# Antibody Fv design against a Vibrionales DUF4376 domain-containing protein

Target, a DUF4376 domain-containing protein from Vibrionales: MISWPSLVKLDGDDELIYVASEQDFQAECSDMILGDDDHLIDSEGDSYSLKSHSNQLSLAKRADQYSVESVTKLIRNHEFQKAEVCLMKIHFLTIEEAIQSLAFERR

Starting Fv, numbered sequentially along each chain: VH: EVQLQQSGAELVKPGASVKLSCTSSGFPVTRSIAQWVKQRPEEGLEWIGRILLYNGDTKYDPKFQGKATITVDTSSNTAYLQLNSLTSEDTALYYCTRGKNYNPIRKTYWGQGTLVTVSA VL: DIQMTQSPASLSASVGETVTITCRASGNIGTRLSWFQQKQGKSPQLLVYSASRLADGVPSRFSGSGSGTQYSLKINSLQPEDFGTYYCQHHEDGPATFGGGTKLEIK

Backbone model:
């Protein structure tokens, strides 16, 4: 069971994509051209590979596990790319908190 | 601020080639996609092809295989469309698009179009 | 090798009317269908993606529906600014294909 909200990480891009639910994930990502190293990271730190077939995306659990520290690093890279400055004060207590910090970019 | 600027109108002879450009500013090149779309006067839209800027991979509609070549110069953030062996059928307005996340539909920007006229 | 058949080719309607434009795919494309509006002299603009999802900023009087091979764009309470040409488009990891277009004229 995937823990929402989640982030999508595209290989070769520091910009992360916030997704609130399975429906939101399909809406945001089903049209994307995906590579083998693209994956979703859920609120528990589990990661999932993305596979496209004609009608929708499917998710398969990977062995990789994210920590709060590794998710925070991804978010720092995301903010650095977006703002072109280093935000050394970014810190989170849980993975879910870290992911939710990106929720407002959808607006 | 993201902006797309396409090159100016072209007037060319049959049999010649032309190379159109589409430069974006304020748009990161990583995991971005560029697409080209043709529109003949009083006709509908035709998808030509796309290029993935990160690795240079291309795909084309079969009708444009051999006619069109899409390339990119990442250092200038510019995508190109080359059209070969021009005929009157190639007279059209050519749009470029750029999009994030390799998404050809959402979060895309359209250029203003470049008119190519092949004079008889 | 998917072909898109869009109908009608042209349509006249009065302000306040409801109109429906259809697209038929030659094979199952699921929800990978989008609708674009092109006003005279302008670039196309996305109205609907994933068959039924409204693009940002699109008025709720627009709605898309359908799956598989049959798709519709509905415009409720037609406004003067809605005239122009409408295109469906499918895409699925290979070449994308536009429908033939529907020219909407408002009396």
């Amino acid at each position: 069971m995937i823990s929402w909200p989640s982030l999508v990480k595209l290989d070769g891009d520091d910009e992360l994509i916030y997704v609130a639910s399975e429906q939101d994930f399909q809406a945001e990502c089903s049209d994307m051209i995906l590579g083998d190293d693209d994956h979703l990271i859920d609120s528990e730190g589990d990661s999932y590979s993305l596979k496209s077939h004609s009608n929708q995306l499917s998710l398969a659990k990977r062995a990789d596990q994210y920590s709060v520290e590794s998710v925070t690093k991804l978010i720092r890279n995301h903010e650095f790319q977006k703002a072109e400055v280093c935000l050394m004060k970014i810190h989170f207590l849980t993975i879910e908190e870290a992911i939710q910090s990106l929720a407002f970019e959808r607006r | 601020e993201v902006q797309l600027q396409q090159s100016g109108a072209e007037l060319v002879k049959p049999g010649a080639s032309v190379k159109l450009s589409c430069t974006s500013s304020g748009f990161p090149v990583t995991r971005s996609i560029a697409q080209w779309v043709k529109q003949r006067p009083e006709e509908g839209l035709e998808w030509i092809g796309r290029i993935l800027l990160y690795n240079g991979d291309t795909k084309y509609d079969p009708k444009f295989q051999g006619k069109a070549t899409i390339t990119v110069d990442t250092s200038s953030n510019t995508a190109y469309l080359q059209l070969n062996s021009l005929t009157s059928e190639d007279t059209a307005l050519y749009y470029c698009t750029r999009g994030k996340n390799y998404n050809p539909i959402r979060k895309t920007y359209w250029g203003q179009g470049t008119l190519v006229t092949v004079s008889a | 090798d998917i072909q898109m058949t869009q109908s009608p080719a042209s349509l006249s309607a009065s302000v306040g009317e409801t109109v429906t434009i259809t697209c038929r795919a030659s094979g199952n494309i699921g929800t990978r269908l989008s609708w674009f509006q092109q006003k005279q002299g302008k670039s196309p603009q996305l109205l609907v993606y994933s068959a039924s999802r409204l693009a940002d900023g699109v008025p709720s009087r627009f709605s898309g529906s359908g799956s598989g091979t049959q798709y519709s764009l509905k415009i409720n309470s037609l406004q003067p600014e809605d005239f122009g040409t409408y295109y469906c488009q499918h895409h699925e990891d290979g070449p994308a294909t536009f429908g033939g277009g529907t020219k909407l004229e408002i009396k």

All structures and binding effects described here are predicted by computation, and none has been measured in a laboratory.

## Round 1: heavy p.Pro104Glu

Heavy Pro104, in CDR-H3, only grazes target Asp31. Glutamate here is predicted to diminish binding, and the starting design remains the incumbent. The variant cannot be placed reliably, so its contacts are unknown. An acid beside target Asp31 may be repelled, or the loop may need proline's rigidity.

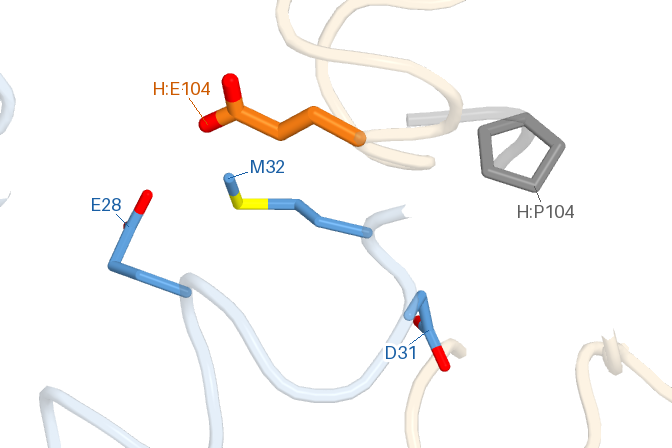
Heavy p.Pro104Glu laid onto the earlier pose, with the old side chain gray, the new one orange, and target Glu28, Asp31 and Met32 blue. Here and below, any dashes link polar atoms that lie close in one sampled model; the text goes by what most predictions agree on, which may be fewer bonds.

## Round 2: light p.Gly30Lys + p.Glu92Asp

Neither light Gly30 in CDR-L1 nor light Glu92 in CDR-L3 touches the target consistently. The pair comes out behind in the prediction and is dropped. Light Asp92 hydrogen-bonds to target Asn55, while light Lys30 finds no lasting partner. The cost may lie elsewhere: heavy Tyr102 loses its backbone bond and packing with target Ile33, and heavy Asn101 leaves target Leu10.

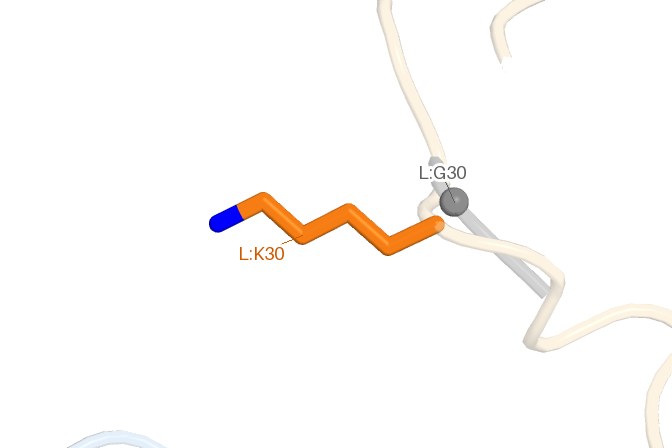
Light p.Gly30Lys, with the old binder laid onto the new pose and no target residue near enough to draw.

## Round 3: heavy p.Tyr102Asn

Heavy Tyr102, in CDR-H3, rests against target Ile33, and their backbones are hydrogen-bonded. The change is predicted to boost binding, and this variant becomes the incumbent. Asparagine keeps those contacts and adds a side-chain hydrogen bond to the backbone of target Ile33, a residue that heavy Pro104 now also meets. A short amide probably suits this exposed backbone better than a bulky ring.

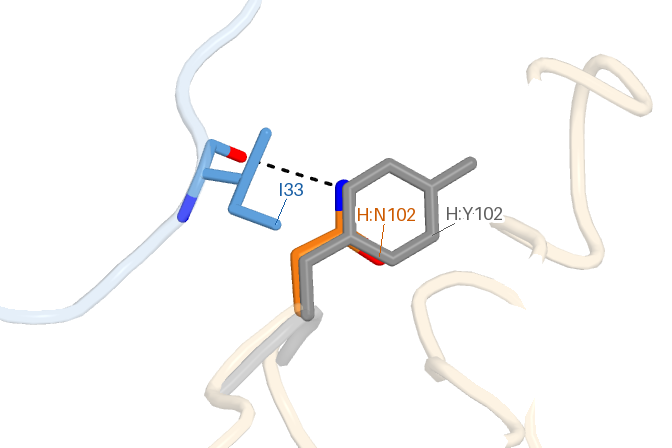
Heavy p.Tyr102Asn beside target Ile33.

## Round 4: heavy p.Ile105His + light p.His91Lys

Heavy Ile105 in CDR-H3 and light His91 in CDR-L3 lie against target Asp31. The predicted effect is negative, so the incumbent stays. Light Lys91 keeps its contact, but heavy His105 hardly reaches the aspartate. New light-chain bonds to target Asp24, Ala27 and Glu28 apparently fail to offset looser CDR-H3 contacts: heavy Pro104 leaves target Ile33, and heavy Lys107 loses its salt bridge to target Glu28.

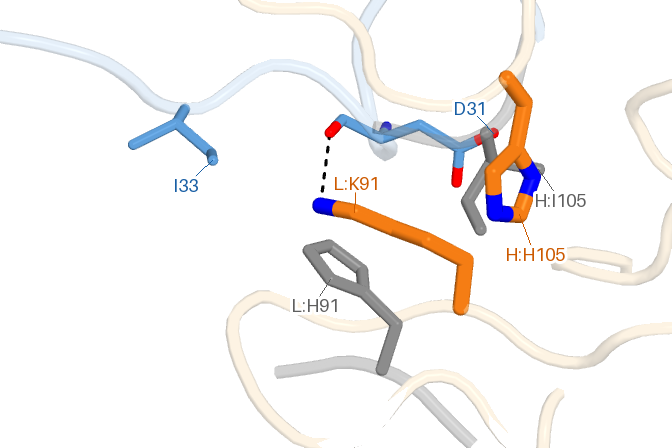
Heavy p.Ile105His + light p.His91Lys near target Asp31 and Ile33.

## Round 5: light p.Gly30Tyr + p.Arg32Leu

In CDR-L1, light Gly30 brushes target Asn55, while light Arg32 leans on that residue and hydrogen-bonds to target Ser52. Predicted affinity falls, and neither change is kept. Light Tyr30 contacts target Ser54 and light Leu32 contacts target Asn55, but heavy Ile105 and light His91 come away from target Asp31. Leucine's side chain cannot hydrogen-bond to this polar patch, which may contribute.

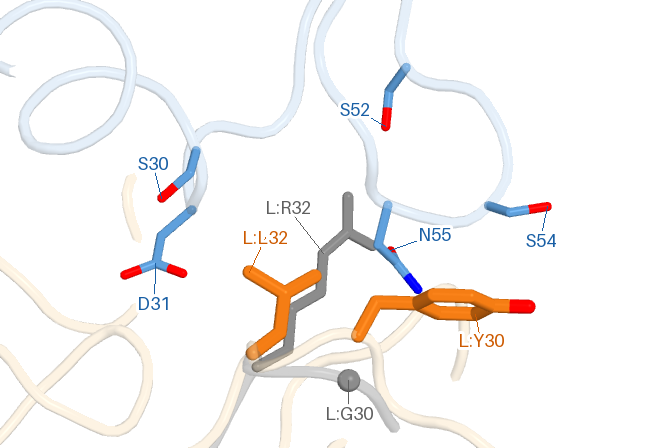
Light p.Gly30Tyr + p.Arg32Leu with target Ser30, Asp31, Ser52, Ser54 and Asn55.

## Round 6: heavy p.Asn101Trp + light p.Arg32Leu

Heavy Asn101, in CDR-H3, nestles against target Leu10, Ile17 and Met32, and light Arg32 engages target Ser52 and Asn55. The pair is predicted to be strongly deleterious and is discarded. No dependable binding pose emerges. The leucine also appears in the milder loss of round 5, suggesting that tryptophan is too large here, though neither change is tested alone.

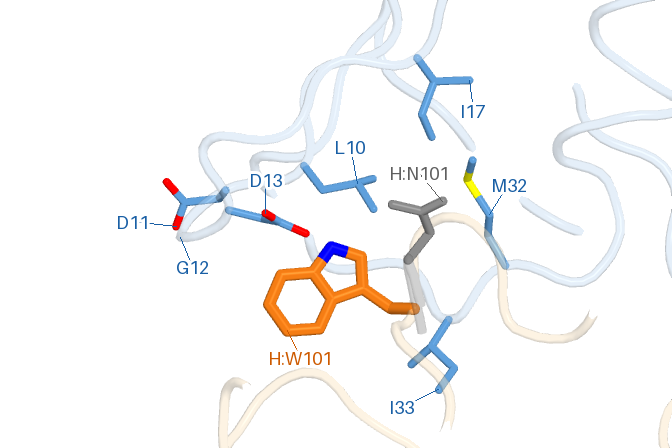
Heavy p.Asn101Trp among target residues including Leu10, Asp13, Ile17, Met32 and Ile33.

## Round 7: heavy p.Asn103Gln + light p.Thr31Ile

Heavy Asn103 in CDR-H3 touches target Asp31 and Met32, and light Thr31 in CDR-L1 hydrogen-bonds to target Asn55. Predicted affinity rises, and both changes enter the incumbent. Heavy Gln103 keeps the packing and adds hydrogen bonds to target Asp31 and the Glu28 backbone. Light Ile31 settles on target Gln26, Ala27 and Ser30, and light Tyr49 engages target Glu28 as heavy Lys107 releases it. Either the longer amide or the nonpolar packing at the helix end could explain the gain.

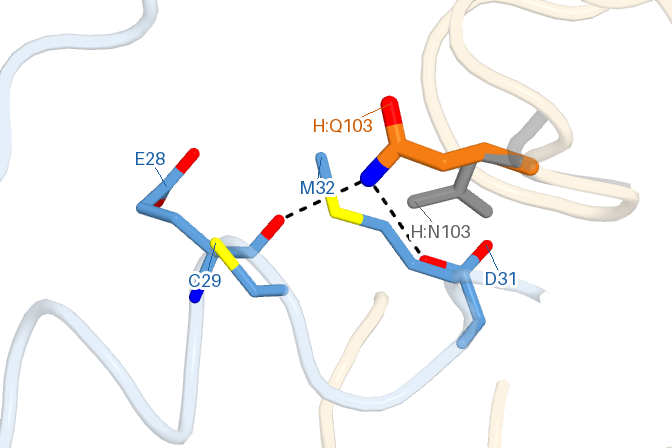
Heavy p.Asn103Gln with target Glu28, Cys29, Asp31 and Met32.

## Round 8: heavy p.Asn101Tyr + p.Asn102Gln

Heavy Asn101 touches target Leu10, while heavy Asn102 holds target Ile33 through packing and hydrogen bonds. The variant comes out far behind in the prediction and is set aside. Heavy Tyr101 takes over the backbone pairing with target Ile33, and heavy Gln102 moves to target Leu10 and Ile17. The larger residues seem to shift the loop's register, sacrificing the side-chain bond gained in round 3.

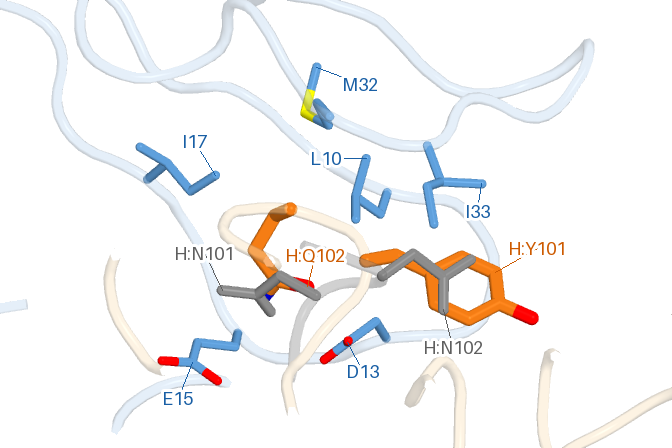
Heavy p.Asn101Tyr + p.Asn102Gln, with the old binder laid onto the new pose, near target Leu10, Asp13, Glu15, Ile17, Met32 and Ile33.

## Round 9: heavy p.Arg31Tyr

Heavy Arg31, in CDR-H1, forms a salt bridge with target Asp38, hydrogen-bonds to the backbones of target Asp11 and Ile33, and lies against target Leu10 and Asp13. Tyrosine is predicted to diminish binding greatly, so arginine stays. The ring merely skims target Asp11, probably because it cannot supply the positive charge and spread of hydrogen-bond donors that suit this acidic site.

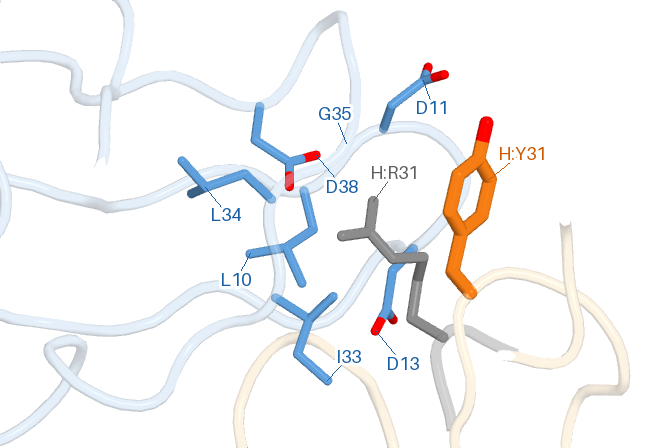
Heavy p.Arg31Tyr among target residues including Leu10, Asp11, Asp13, Ile33 and Asp38.

## Round 10: heavy p.Thr30Ser

Heavy Thr30, in CDR-H1, makes faint contact with target Gly12. The change is predicted to be neutral and is not adopted. Serine's contact is just as faint, suggesting that threonine's methyl group matters little. Elsewhere, light Asp56 meets target Arg107 without evident benefit.

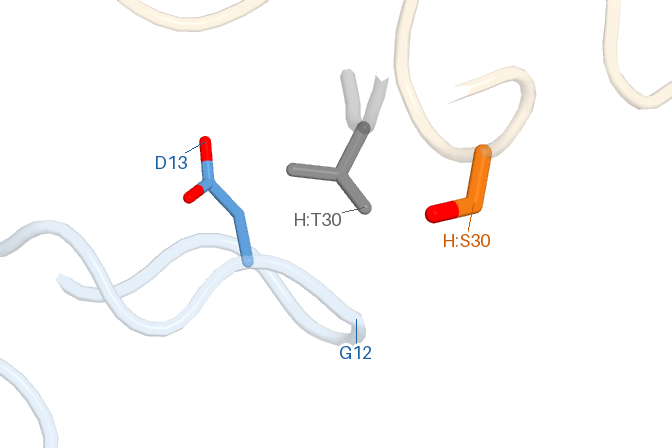
Heavy p.Thr30Ser beside target Gly12 and Asp13.

## Round 11: heavy p.Thr30Ser + light p.Gly30Asp

Heavy Thr30 grazes target Gly12, and light Gly30 grazes target Asn55. The predicted effect is strongly negative, and the incumbent holds. Light Asp30 hydrogen-bonds to target Gln56, light Arg32 trades target Ser52 for the Asn55 backbone, and light Ile31 loses target Gln26 and Ser30. Since the serine alone makes little difference, the aspartate is the likely cause, perhaps by pulling CDR-L1 out of position.

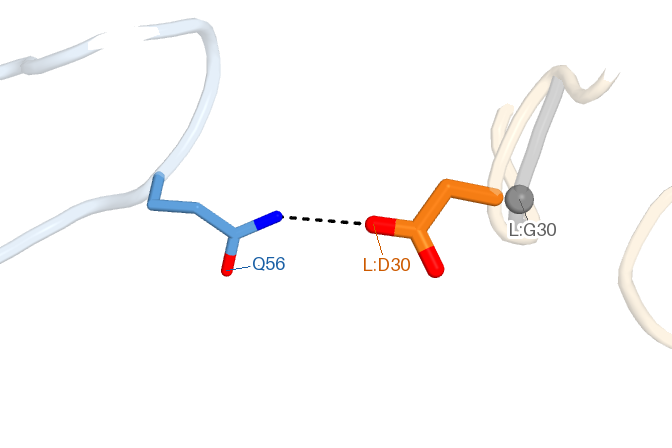
Light p.Gly30Asp near target Gln56, with the old binder laid onto the new pose.

## Round 12: heavy p.Asn102Tyr + light p.Ile31Thr

Both changes restore starting residues. Heavy Asn102 bonds to target Ile33, and light Ile31 covers target Gln26, Ala27 and Ser30. Predicted affinity falls sharply, and the reversions are rejected. The model yields no trustworthy pose. At least one of the replaced residues appears important, since heavy Gln103 cannot sustain the earlier gains alone.

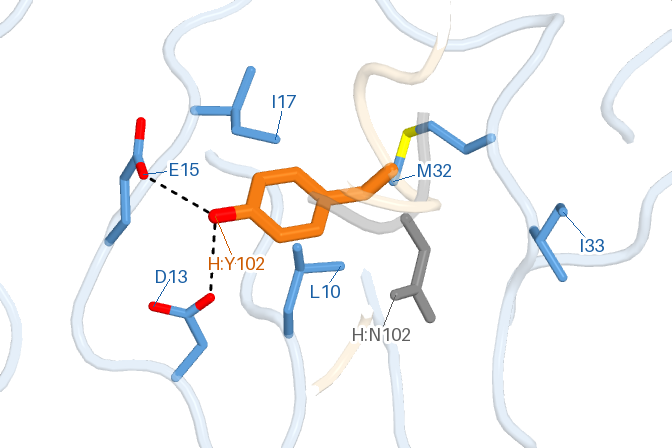
Heavy p.Asn102Tyr with target Leu10, Asp13, Glu15, Ile17, Met32 and Ile33.

## Round 13: heavy p.Arg106Asp

Heavy Arg106, in CDR-H3, forms a salt bridge with target Glu28, and its backbone hydrogen-bonds to target Asp31. The charge reversal comes out about level in the prediction, and arginine is retained. Aspartate keeps the backbone bond but sits near the like-charged target Glu28, while heavy Lys100 gains contact with target Glu15. The salt bridge seems dispensable, or its loss is compensated.

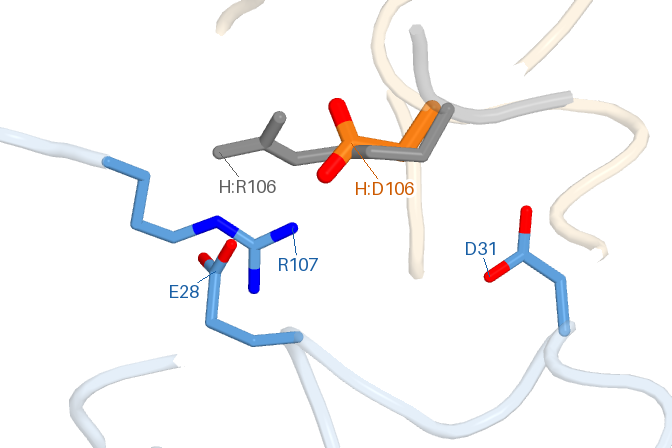
Heavy p.Arg106Asp with target Glu28, Asp31 and Arg107.

## Round 14: heavy p.Ile105Ala

Heavy Ile105 presses against target Asp31 and hydrogen-bonds to it through its own backbone. Alanine is predicted to be deleterious and is not kept. Only a glancing contact with target Asp31 remains. Isoleucine's bulk probably provides packing and also helps position the backbone for bonding.

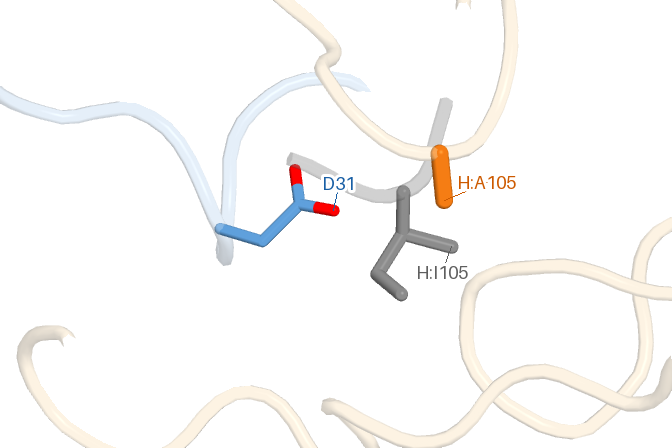
Heavy p.Ile105Ala beside target Asp31.

## Round 15: heavy p.Gln103Asn + light p.Glu92Gln

Heavy Gln103 hydrogen-bonds to target Asp31 and the Glu28 backbone and touches target Met32, while light Glu92 has no stable partner. The pair is predicted to be beneficial and becomes the incumbent. Heavy Asn103 keeps only the target Met32 contact, but light Gln92 bonds to the backbone of target His53 and rests on target Ser54. Heavy Asn101 gains a hydrogen bond to target Asp13, while light Ile31 and Ser50 release target Ser30. Glutamine can donate a hydrogen bond where glutamate cannot, a plausible advantage, although the changes are not separated.

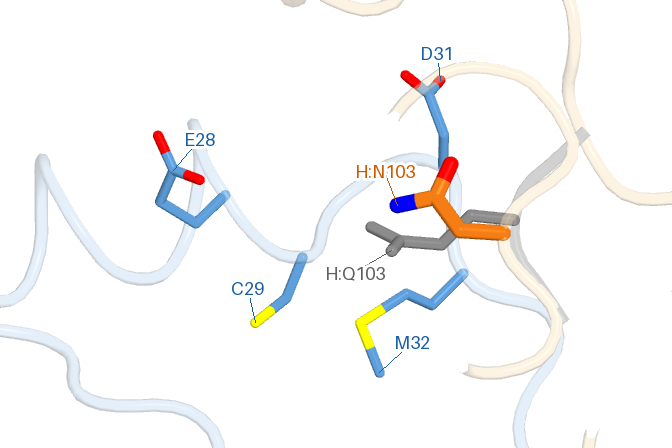
Heavy p.Gln103Asn with target Glu28, Cys29, Asp31 and Met32.

## Round 16: light p.Arg53Ile

Light Arg53, in CDR-L2, forms salt bridges with target Asp24 and Glu28 and touches target Ala27, though it lies near the like-charged target Arg106. Isoleucine is predicted to diminish binding severely, and the incumbent stands. Only the target Ala27 contact survives at this position. Heavy Lys107 switches from target Glu15 to Glu28, heavy Asn101 loses target Asp13, and light Asn28 leaves target Asn55. Pairing with the acidic helix apparently outweighs any repulsion that arginine incurs.

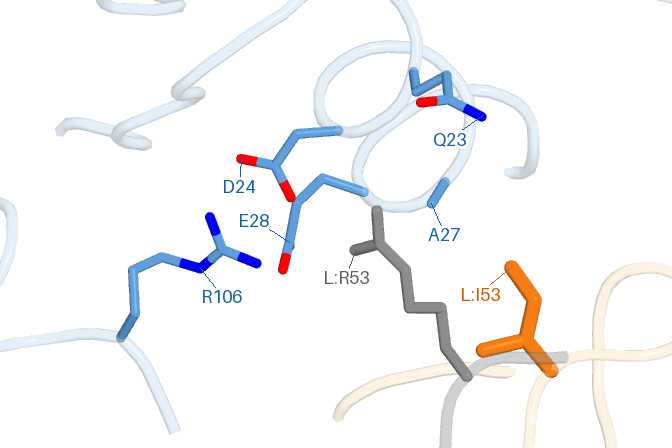
Light p.Arg53Ile with target Gln23, Asp24, Ala27, Glu28 and Arg106.

## The resulting design

The best design overall is the incumbent from round 15: VH: EVQLQQSGAELVKPGASVKLSCTSSGFPVTRSIAQWVKQRPEEGLEWIGRILLYNGDTKYDPKFQGKATITVDTSSNTAYLQLNSLTSEDTALYYCTRGKNNNPIRKTYWGQGTLVTVSA VL: DIQMTQSPASLSASVGETVTITCRASGNIGIRLSWFQQKQGKSPQLLVYSASRLADGVPSRFSGSGSGTQYSLKINSLQPEDFGTYYCQHHQDGPATFGGGTKLEIK

It carries heavy p.Tyr102Asn + light p.Thr31Ile + light p.Glu92Gln, with heavy position 103 back at asparagine. It comes out far ahead of the start in the prediction, and its interface is modelled with confidence.

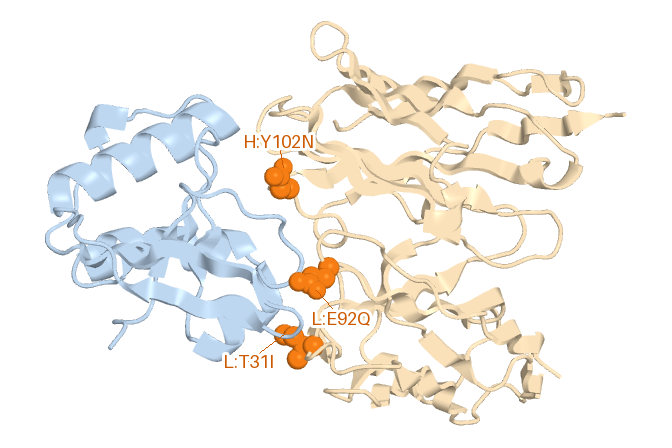
The whole final complex, with the target pale blue, the binder pale orange and the side chains that differ from the start as orange spheres.

## What this target wants from a binder

The predictions favor arginine at heavy 31, facing target Asp38 and nearby backbone, and at light 53, facing target Asp24 and Glu28. Replacing either alone carries a large predicted cost, whereas heavy Arg106 tolerates charge reversal, so a salt bridge does not by itself mark an essential residue.

In CDR-H3, they favor a short amide at heavy 102 to bond with the backbone of target Ile33, and a bulky aliphatic side chain at heavy 105 against target Asp31. On evidence from paired changes only, they also favor nonpolar isoleucine at light 31, hydrogen-bonding arginine at light 32 and a neutral amide at light 92.

The predictions argue against glutamate in place of heavy Pro104 and, again from paired changes, against aromatic rings at heavy 101 and replacements for light Gly30. Several losing variants gain hydrogen bonds while disturbing established contacts, so the favored designs are those that add contacts while preserving the hold on target Asp31 through Ile33 and the adjoining helix.